User: The target is the transcriptional repressor NrdR: MRCPACHHNGTRVLDSRPAHEGRSIRRRRECESCNHRFTTFEMIEEVPLIVVKKDGTRQEFSSDKILRGLIRACEKRPVPLETLEGIVNEVERELRGQGKNEVDSKEIGELVMERLANVDDVAYVRFASVYRQFKDINVFIQELKELMERDDR

The starting minibinder is: SMAEELYEETLEFFKIIFIYLNKFGDKAMWDDDMEEEDEENFEKGMKILDKLLEILRKLRKMIRNGDDDEKKLEEIEKELEEIAKEMEELFSQ

Predicted complex (target, then binder):
């Protein structure tokens, strides 16, 4: 490892301890040339997941952006923030579990809608009207009719 | 019935606002900020959606119960006329 003080390539580990509830390893290091001491954190590398948007542009997956979209869809709805955070975590876990490096934004939207449908009907409708593709409009209208015909409101 | 006719008309308004809102999709979900004008227009479109959803619920309930109260139906028809004007104004921007 390159020393941050003198740029020599060579350090020794003085101490190693778990950090961040076991998600990383904190190491004290000493440069072999200048004896400068510093701390490093060893973490599992998270490979970026790339989102391919409707217009073909690409963006790194961000759970915070999905959460902001869900918060907007749930404006003035009695949905706890914890529930929305749970949806985002489940969607991220499923996407990363597919073993792909790229995912269409449509697929993310579908995974969110599947979960949101069981949480709040209004939020589902709001989210679906933004995220569904135009060719799905008749399917969406049929779903809306079925929602309106269910038992209590 | 008038309630059924208004229900189908409200669904057609839903199709129209759906197409409008869908053009904001990736911007609304993935971009950190939208232009101020786009944000305002998106919010107006979402308010129209909410109004249409409330109207659908009212009409579905009236149809289910056989409620043909003319005063209620005339109020809903007037509300739809106002929404149609709101949509025209929104789309002309």
């Amino acid at each position: 490892m390159r020393c941050p003080a003198c740029h020599h390539n060579g350090t020794r580990v003085l101490d190693s301890r778990p950090a961040h509830e076991g998600r990383s390893i904190r190491r004290r290091r000493e440069c072999e040339s200048c004896n400068h001491r510093f701390t490093t954190f060893e973490m599992i590398e998270e490979v970026p997941l790339i989102v391919v948007k409707k217009d073909g542009t690409r963006q790194e997956f961000s759970s915070d952006k999905i959460l902001r979209g869900l918060i907007r869809a749930c404006e003035k709805r009695p949905v706890p923030l914890e529930t929305l955070e749970g949806i985002v975590n489940e969607v991220e876990r499923e996407l990363r579990g597919q073993g792909k490096n790229e995912v269409d934004s449509k697929e993310i939207g579908e995974l969110v809608m599947e979960r949101l449908a069981n949480v709040d009907d209004v939020a589902y409708v709001r989210f679906a009207s933004v995220y569904r593709q135009f060719k799905d409009i008749n399917v969406f209208i049929q779903e809306l009719k079925e929602l309106m015909e269910r038992d209590d409101r | 019935s008038m309630a059924e006719e208004l229900y189908e008309e409200t669904l057609e308004f839903f199709k129209i606002i759906f197409i409008y809102l869908n053009k904001f999709g990736d911007k609304a979900m993935w971009d950190d900020d939208m232009e101020e004008e786009d944000e305002e227009n998106f919010e107006k479109g979402m308010k129209i959606l909410d109004k249409l959803l409330e109207i659908l619920r009212k009409l579905r309930k009236m149809i289910r119960n056989g409620d043909d109260d003319e005063k209620k139906l005339e109020e809903i028809e007037k509300e739809l006329e106002e929404i149609a004007k709101e949509m025209e104004e929104l789309f002309s921007q």

All structures and binding outcomes here are computed predictions, not measurements.

Binder L56, in helix 2, rests against target L144 and M148. L56G would impair recognition of the target. True?

Reply: Not true; recognition is predicted to improve. Glycine only grazes target M148, but binder Y7 and F14 now reach that residue, and binder R57 meets target D152. Removing leucine may let these residues settle closer. This mutant becomes the parent.

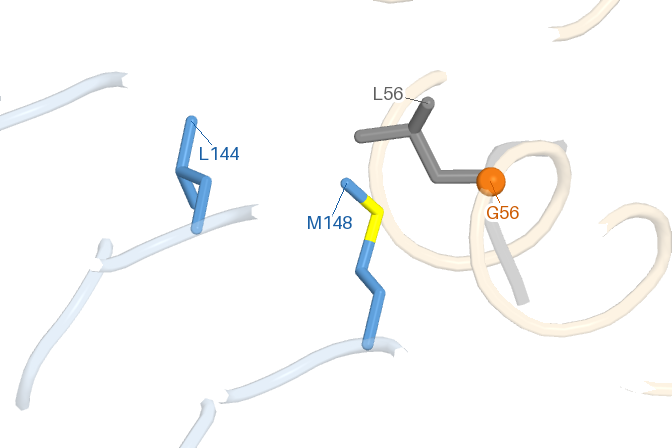
L56G near target L144 and M148, with the old side chain gray, the new orange and target residues blue. These views use one predicted model apiece and draw its polar contacts as dashes; the discussion ignores those that don't recur across predictions.

User: Binder K15, in helix 1, touches target I137 and I141. Can K15G be regarded as beneficial?

Reply: No, it is predicted to be detrimental. Glycine hardly reaches either isoleucine, and binder N22 loses its hydrogen bond to target S129. Lysine's hydrocarbon stem probably covers this nonpolar patch, and glycine may also loosen the helix.

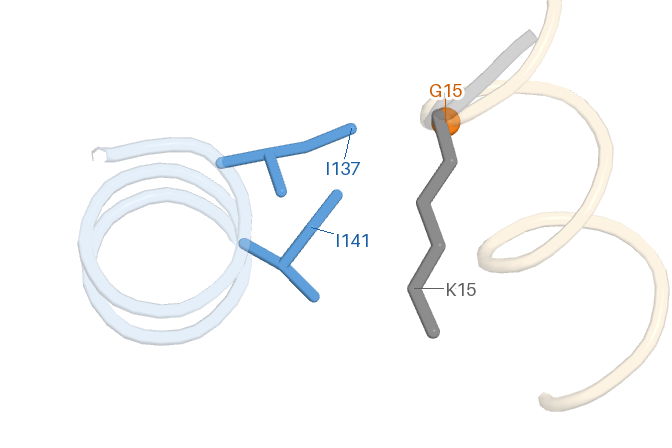
K15G beside target I137 and I141.

User: Binder F18, in helix 1, contacts target S129, R132, F134, I137 and F140. Is the binder worse after F18I?

Reply: No, it is predicted to bind better. Isoleucine keeps these contacts except R132, while binder K15 gains a hydrogen bond to target N138 and binder N22 meets target F134. A compact nonpolar side chain seems to fit better. The parent is now L56G/F18I.

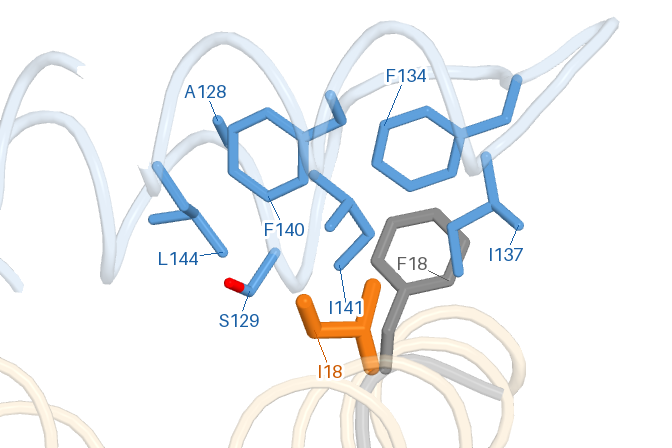
F18I among target S129, F134, I137 and F140.

User: Binder R57, in helix 2, forms salt bridges with target D121 and D152 and touches M148. R57N would impair recognition. True?

Reply: Not true; predicted recognition stays steady. Asparagine loses the salt bridges and only brushes target M148, suggesting that these charge pairs add little overall. The parent is kept.

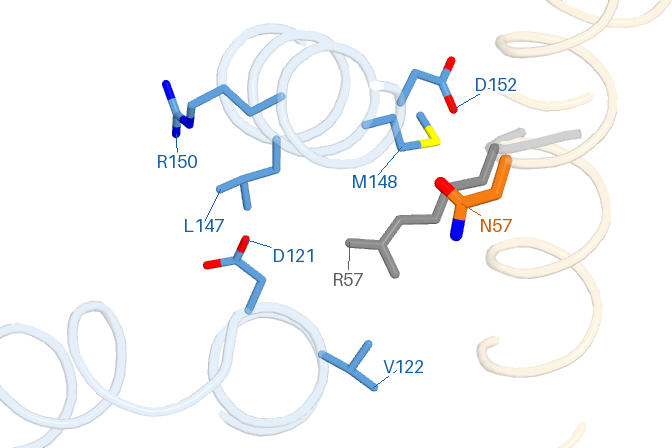
R57N near target D121, M148 and D152.

User: Binder D32, in a loop, makes salt bridges with target K65 and R68. Can D32I be considered helpful for engagement?

Reply: No, it is modelled as detrimental. Isoleucine leans on target R68 but cannot pair with either charge, and binder W30 loses a backbone hydrogen bond to target Q59. This basic patch appears to prefer an acidic partner.

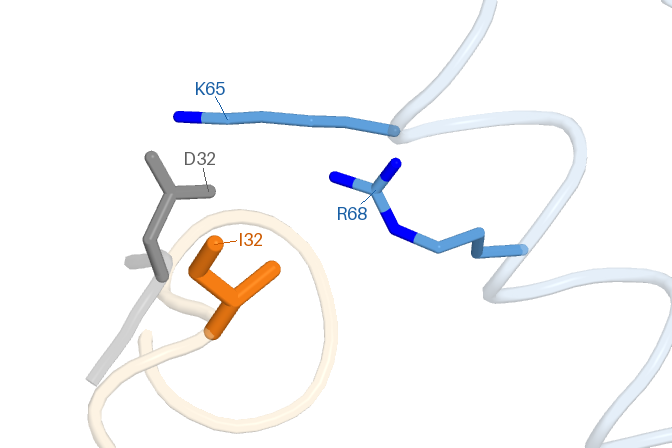
D32I beside target K65 and R68.

User: Binder F14, in helix 1, lies against target L144 and M148. Is F14R a worse binder than the parent?

Reply: Yes, it is predicted to bind far worse. Arginine abandons those contacts and merely skims target I141, while binder Y7 and L11 lose target M148 and K145, respectively. A charged group probably disrupts this hydrophobic cluster.

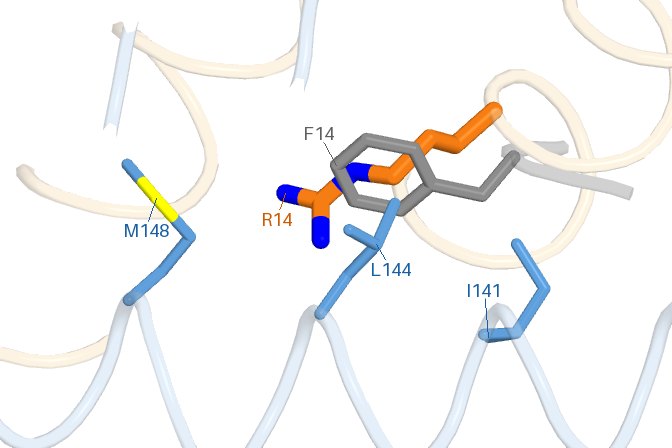
F14R near target I141, L144 and M148.

User: Binder I18 nestles among target S129, F134, I137 and F140. I18W would impair recognition. True?

Reply: True, predicted recognition is severely impaired. Tryptophan adds contacts with target R132 and Q133 and a hydrogen bond to the S129 backbone, but binder K15, I19 and L21 each lose an interaction. Its bulk may displace these neighbours.

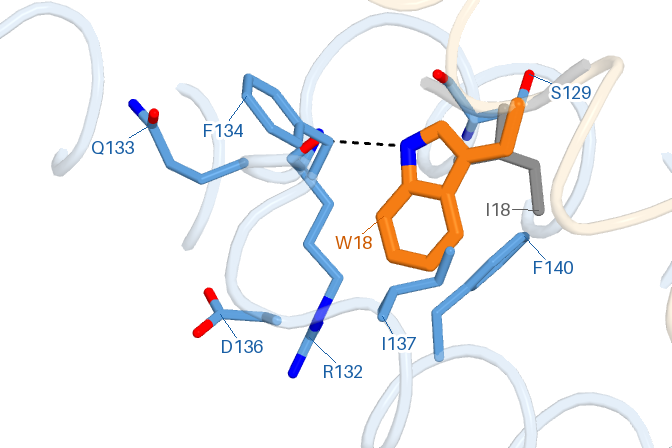
I18W among target S129, R132, Q133, F134, I137 and F140.

User: Binder N22, in helix 1, hydrogen-bonds to the backbone of target S129, V130 and R132 and touches F134. Can N22V be regarded as beneficial?

Reply: No, it is predicted to be highly detrimental. Valine's side chain cannot form those bonds and makes only glancing contact. Binder W30 also loses its backbone hydrogen bonds to target Q59 and K65. The asparagine amide likely anchors this part of the helix.

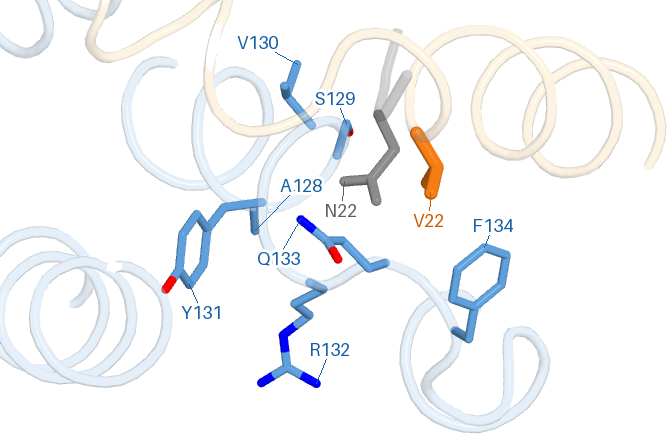
N22V near target S129, V130, R132 and F134.

User: Binder I18 faces the nonpolar target residues F134, I137 and F140, along with S129. Is the binder worse after I18K?

Reply: Yes, it is expected to bind worse. Lysine hydrogen-bonds to the backbone of target A128, S129 and R132 but loses F134. The new bonds probably do not repay the cost of putting a charge in largely hydrophobic surroundings.

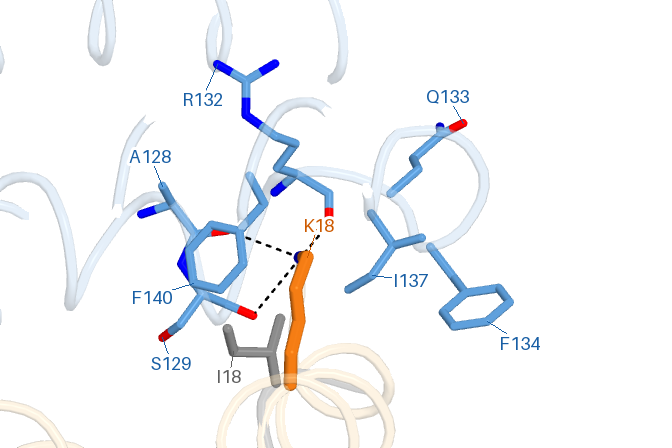
I18K among target A128, S129, R132 and F134.

User: Binder L21, in helix 1, sits against target S129. L21I would impair recognition. True?

Reply: Not true; modelled recognition holds steady. Isoleucine shifts the contact to target V130, and its similar size and hydrophobicity probably make it an even exchange. The parent keeps leucine.

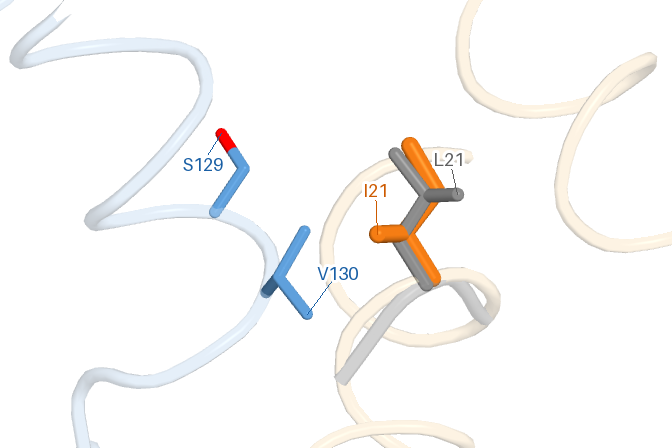
L21I beside target S129 and V130.

User: Binder R57 pairs with target D121 and D152 and lies along M148. Can R57Y be counted as beneficial?

Reply: No, it is predicted to be inconsequential and is not carried forward. Tyrosine keeps contact with target M148 without the salt bridges, again suggesting that they are dispensable.

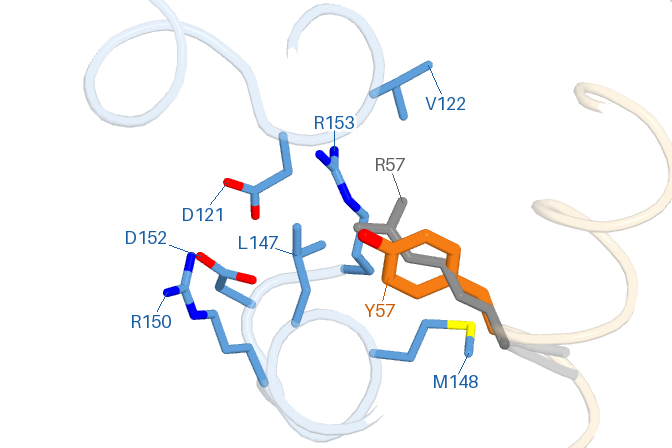
R57Y near target D121, M148 and D152.

User: Binder M46, in helix 2, touches target R126. Does M46L bind worse than the parent?

Reply: No, predicted binding is about the same. Leucine contacts target R72 instead, and trading one arginine surface for another may balance out. Methionine stays.

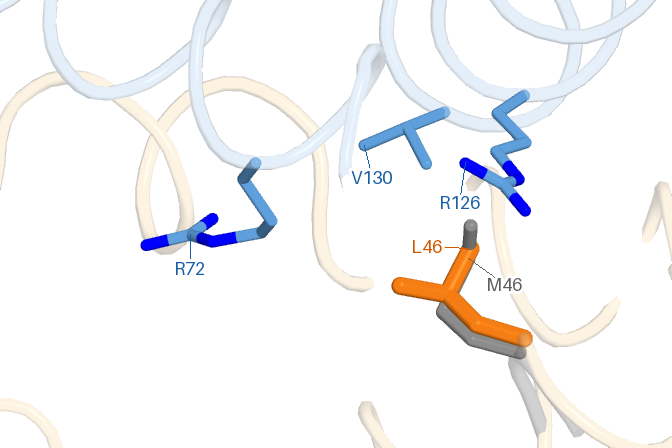
M46L near target R72, R126 and V130.

User: Binder G25, in helix 1, scarcely reaches target V130 and Y131. G25D would impair recognition. True?

Reply: Not true; computed recognition stays steady. Binder D25 and D26 both gain salt bridges to target K54, while binder R57 loses its bridge to target D121. The contacts do not explain why no benefit follows. The parent is unchanged.

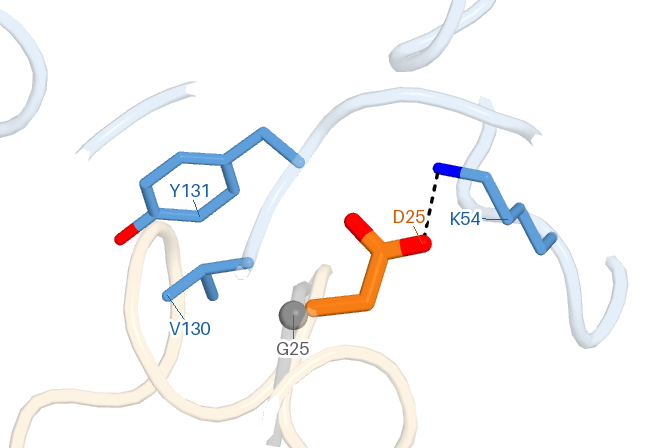
G25D near target K54, V130 and Y131.

User: Returning to binder L21 and its contact with target S129, can L21Y be regarded as beneficial?

Reply: No, it is predicted to be strongly detrimental. Tyrosine meets target V130, but binder N22 loses its hydrogen bonds to the backbone of target S129 and V130. The larger ring may pry that anchor away.

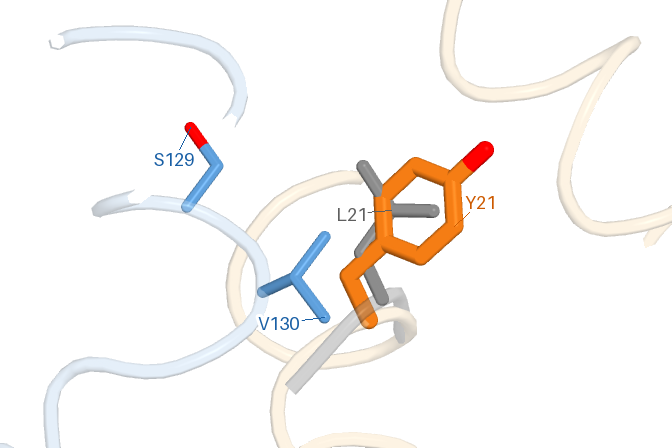
L21Y beside target S129 and V130.

User: Binder Y7, in helix 1, rests on target M148. Is the binder worse after Y7F?

Reply: No, it is expected to bind about the same. Phenylalanine retains target M148 and adds K145, so the hydroxyl seems unnecessary. The replacement is not adopted.

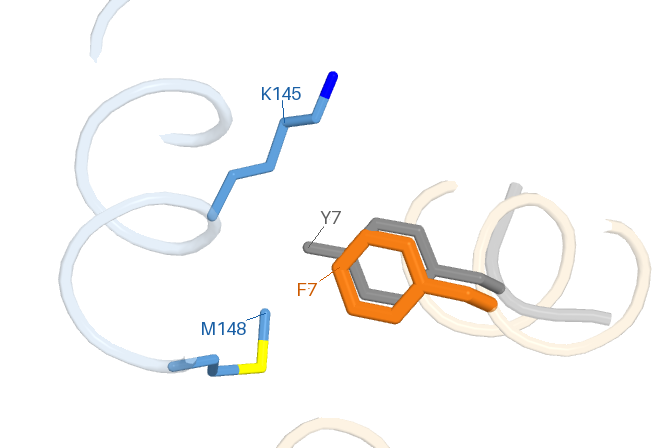
Y7F beside target K145 and M148.

User: L21S, replacing the binder leucine that touches target S129, would impair recognition. True?

Reply: True, recognition is predicted to suffer. Serine makes only faint contact with target S129 and V130, and binder W30 loses target V51 and K53 while gaining Y131. Taken with isoleucine and tyrosine, this suggests that the position needs a medium-sized hydrophobic side chain.

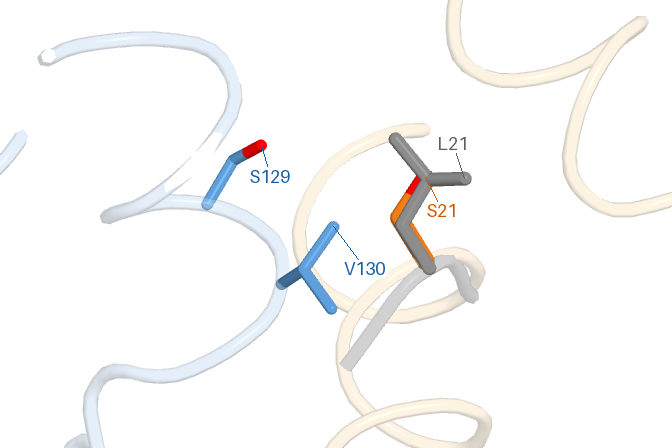
L21S beside target S129 and V130.

User: Which design comes out best?

Reply: L56G/F18I, which is predicted to bind far better than the start and has a confidently modelled interface: SMAEELYEETLEFFKIIIIYLNKFGDKAMWDDDMEEEDEENFEKGMKILDKLLEIGRKLRKMIRNGDDDEKKLEEIEKELEEIAKEMEELFSQ

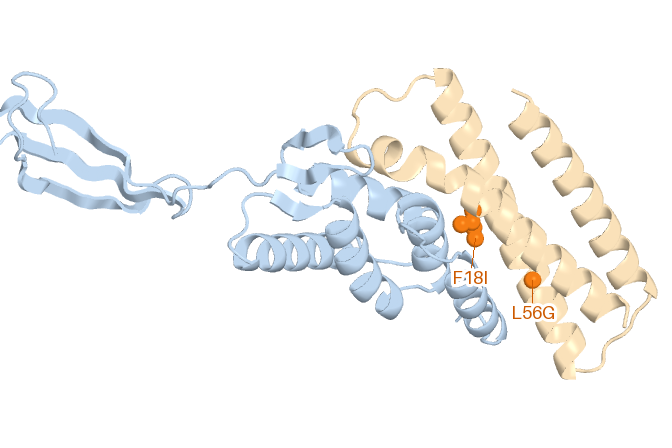
The final complex, with the target pale blue, the binder pale orange and the replacements L56G/F18I as orange spheres.

User: What does this target want from a binder?

Reply: The predictions favor a closely fitted helix 1. On the binder, that means a hydrophobic residue such as F14 against target L144 and M148, a compact nonpolar one at 18 against target F134, I137 and F140, and leucine or isoleucine at 21. They also favor binder N22 for hydrogen bonding to the target backbone, a long side chain such as K15 over target I141, and an acidic residue at binder position 32 facing target K65 and R68.

In helix 2, glycine is preferred to leucine at 56, perhaps because it leaves room for other side chains. Binder positions 7, 25, 46 and 57 tolerate the replacements tried.

The predictions argue against positive charge at binder positions 14 and 18, large rings at 18 and 21, shrinking 15 or 21, and nonpolar replacements at 22 and 32. Extra hydrogen bonds or salt bridges do not by themselves improve predicted binding, so each side chain is best judged together with its effect on its neighbours.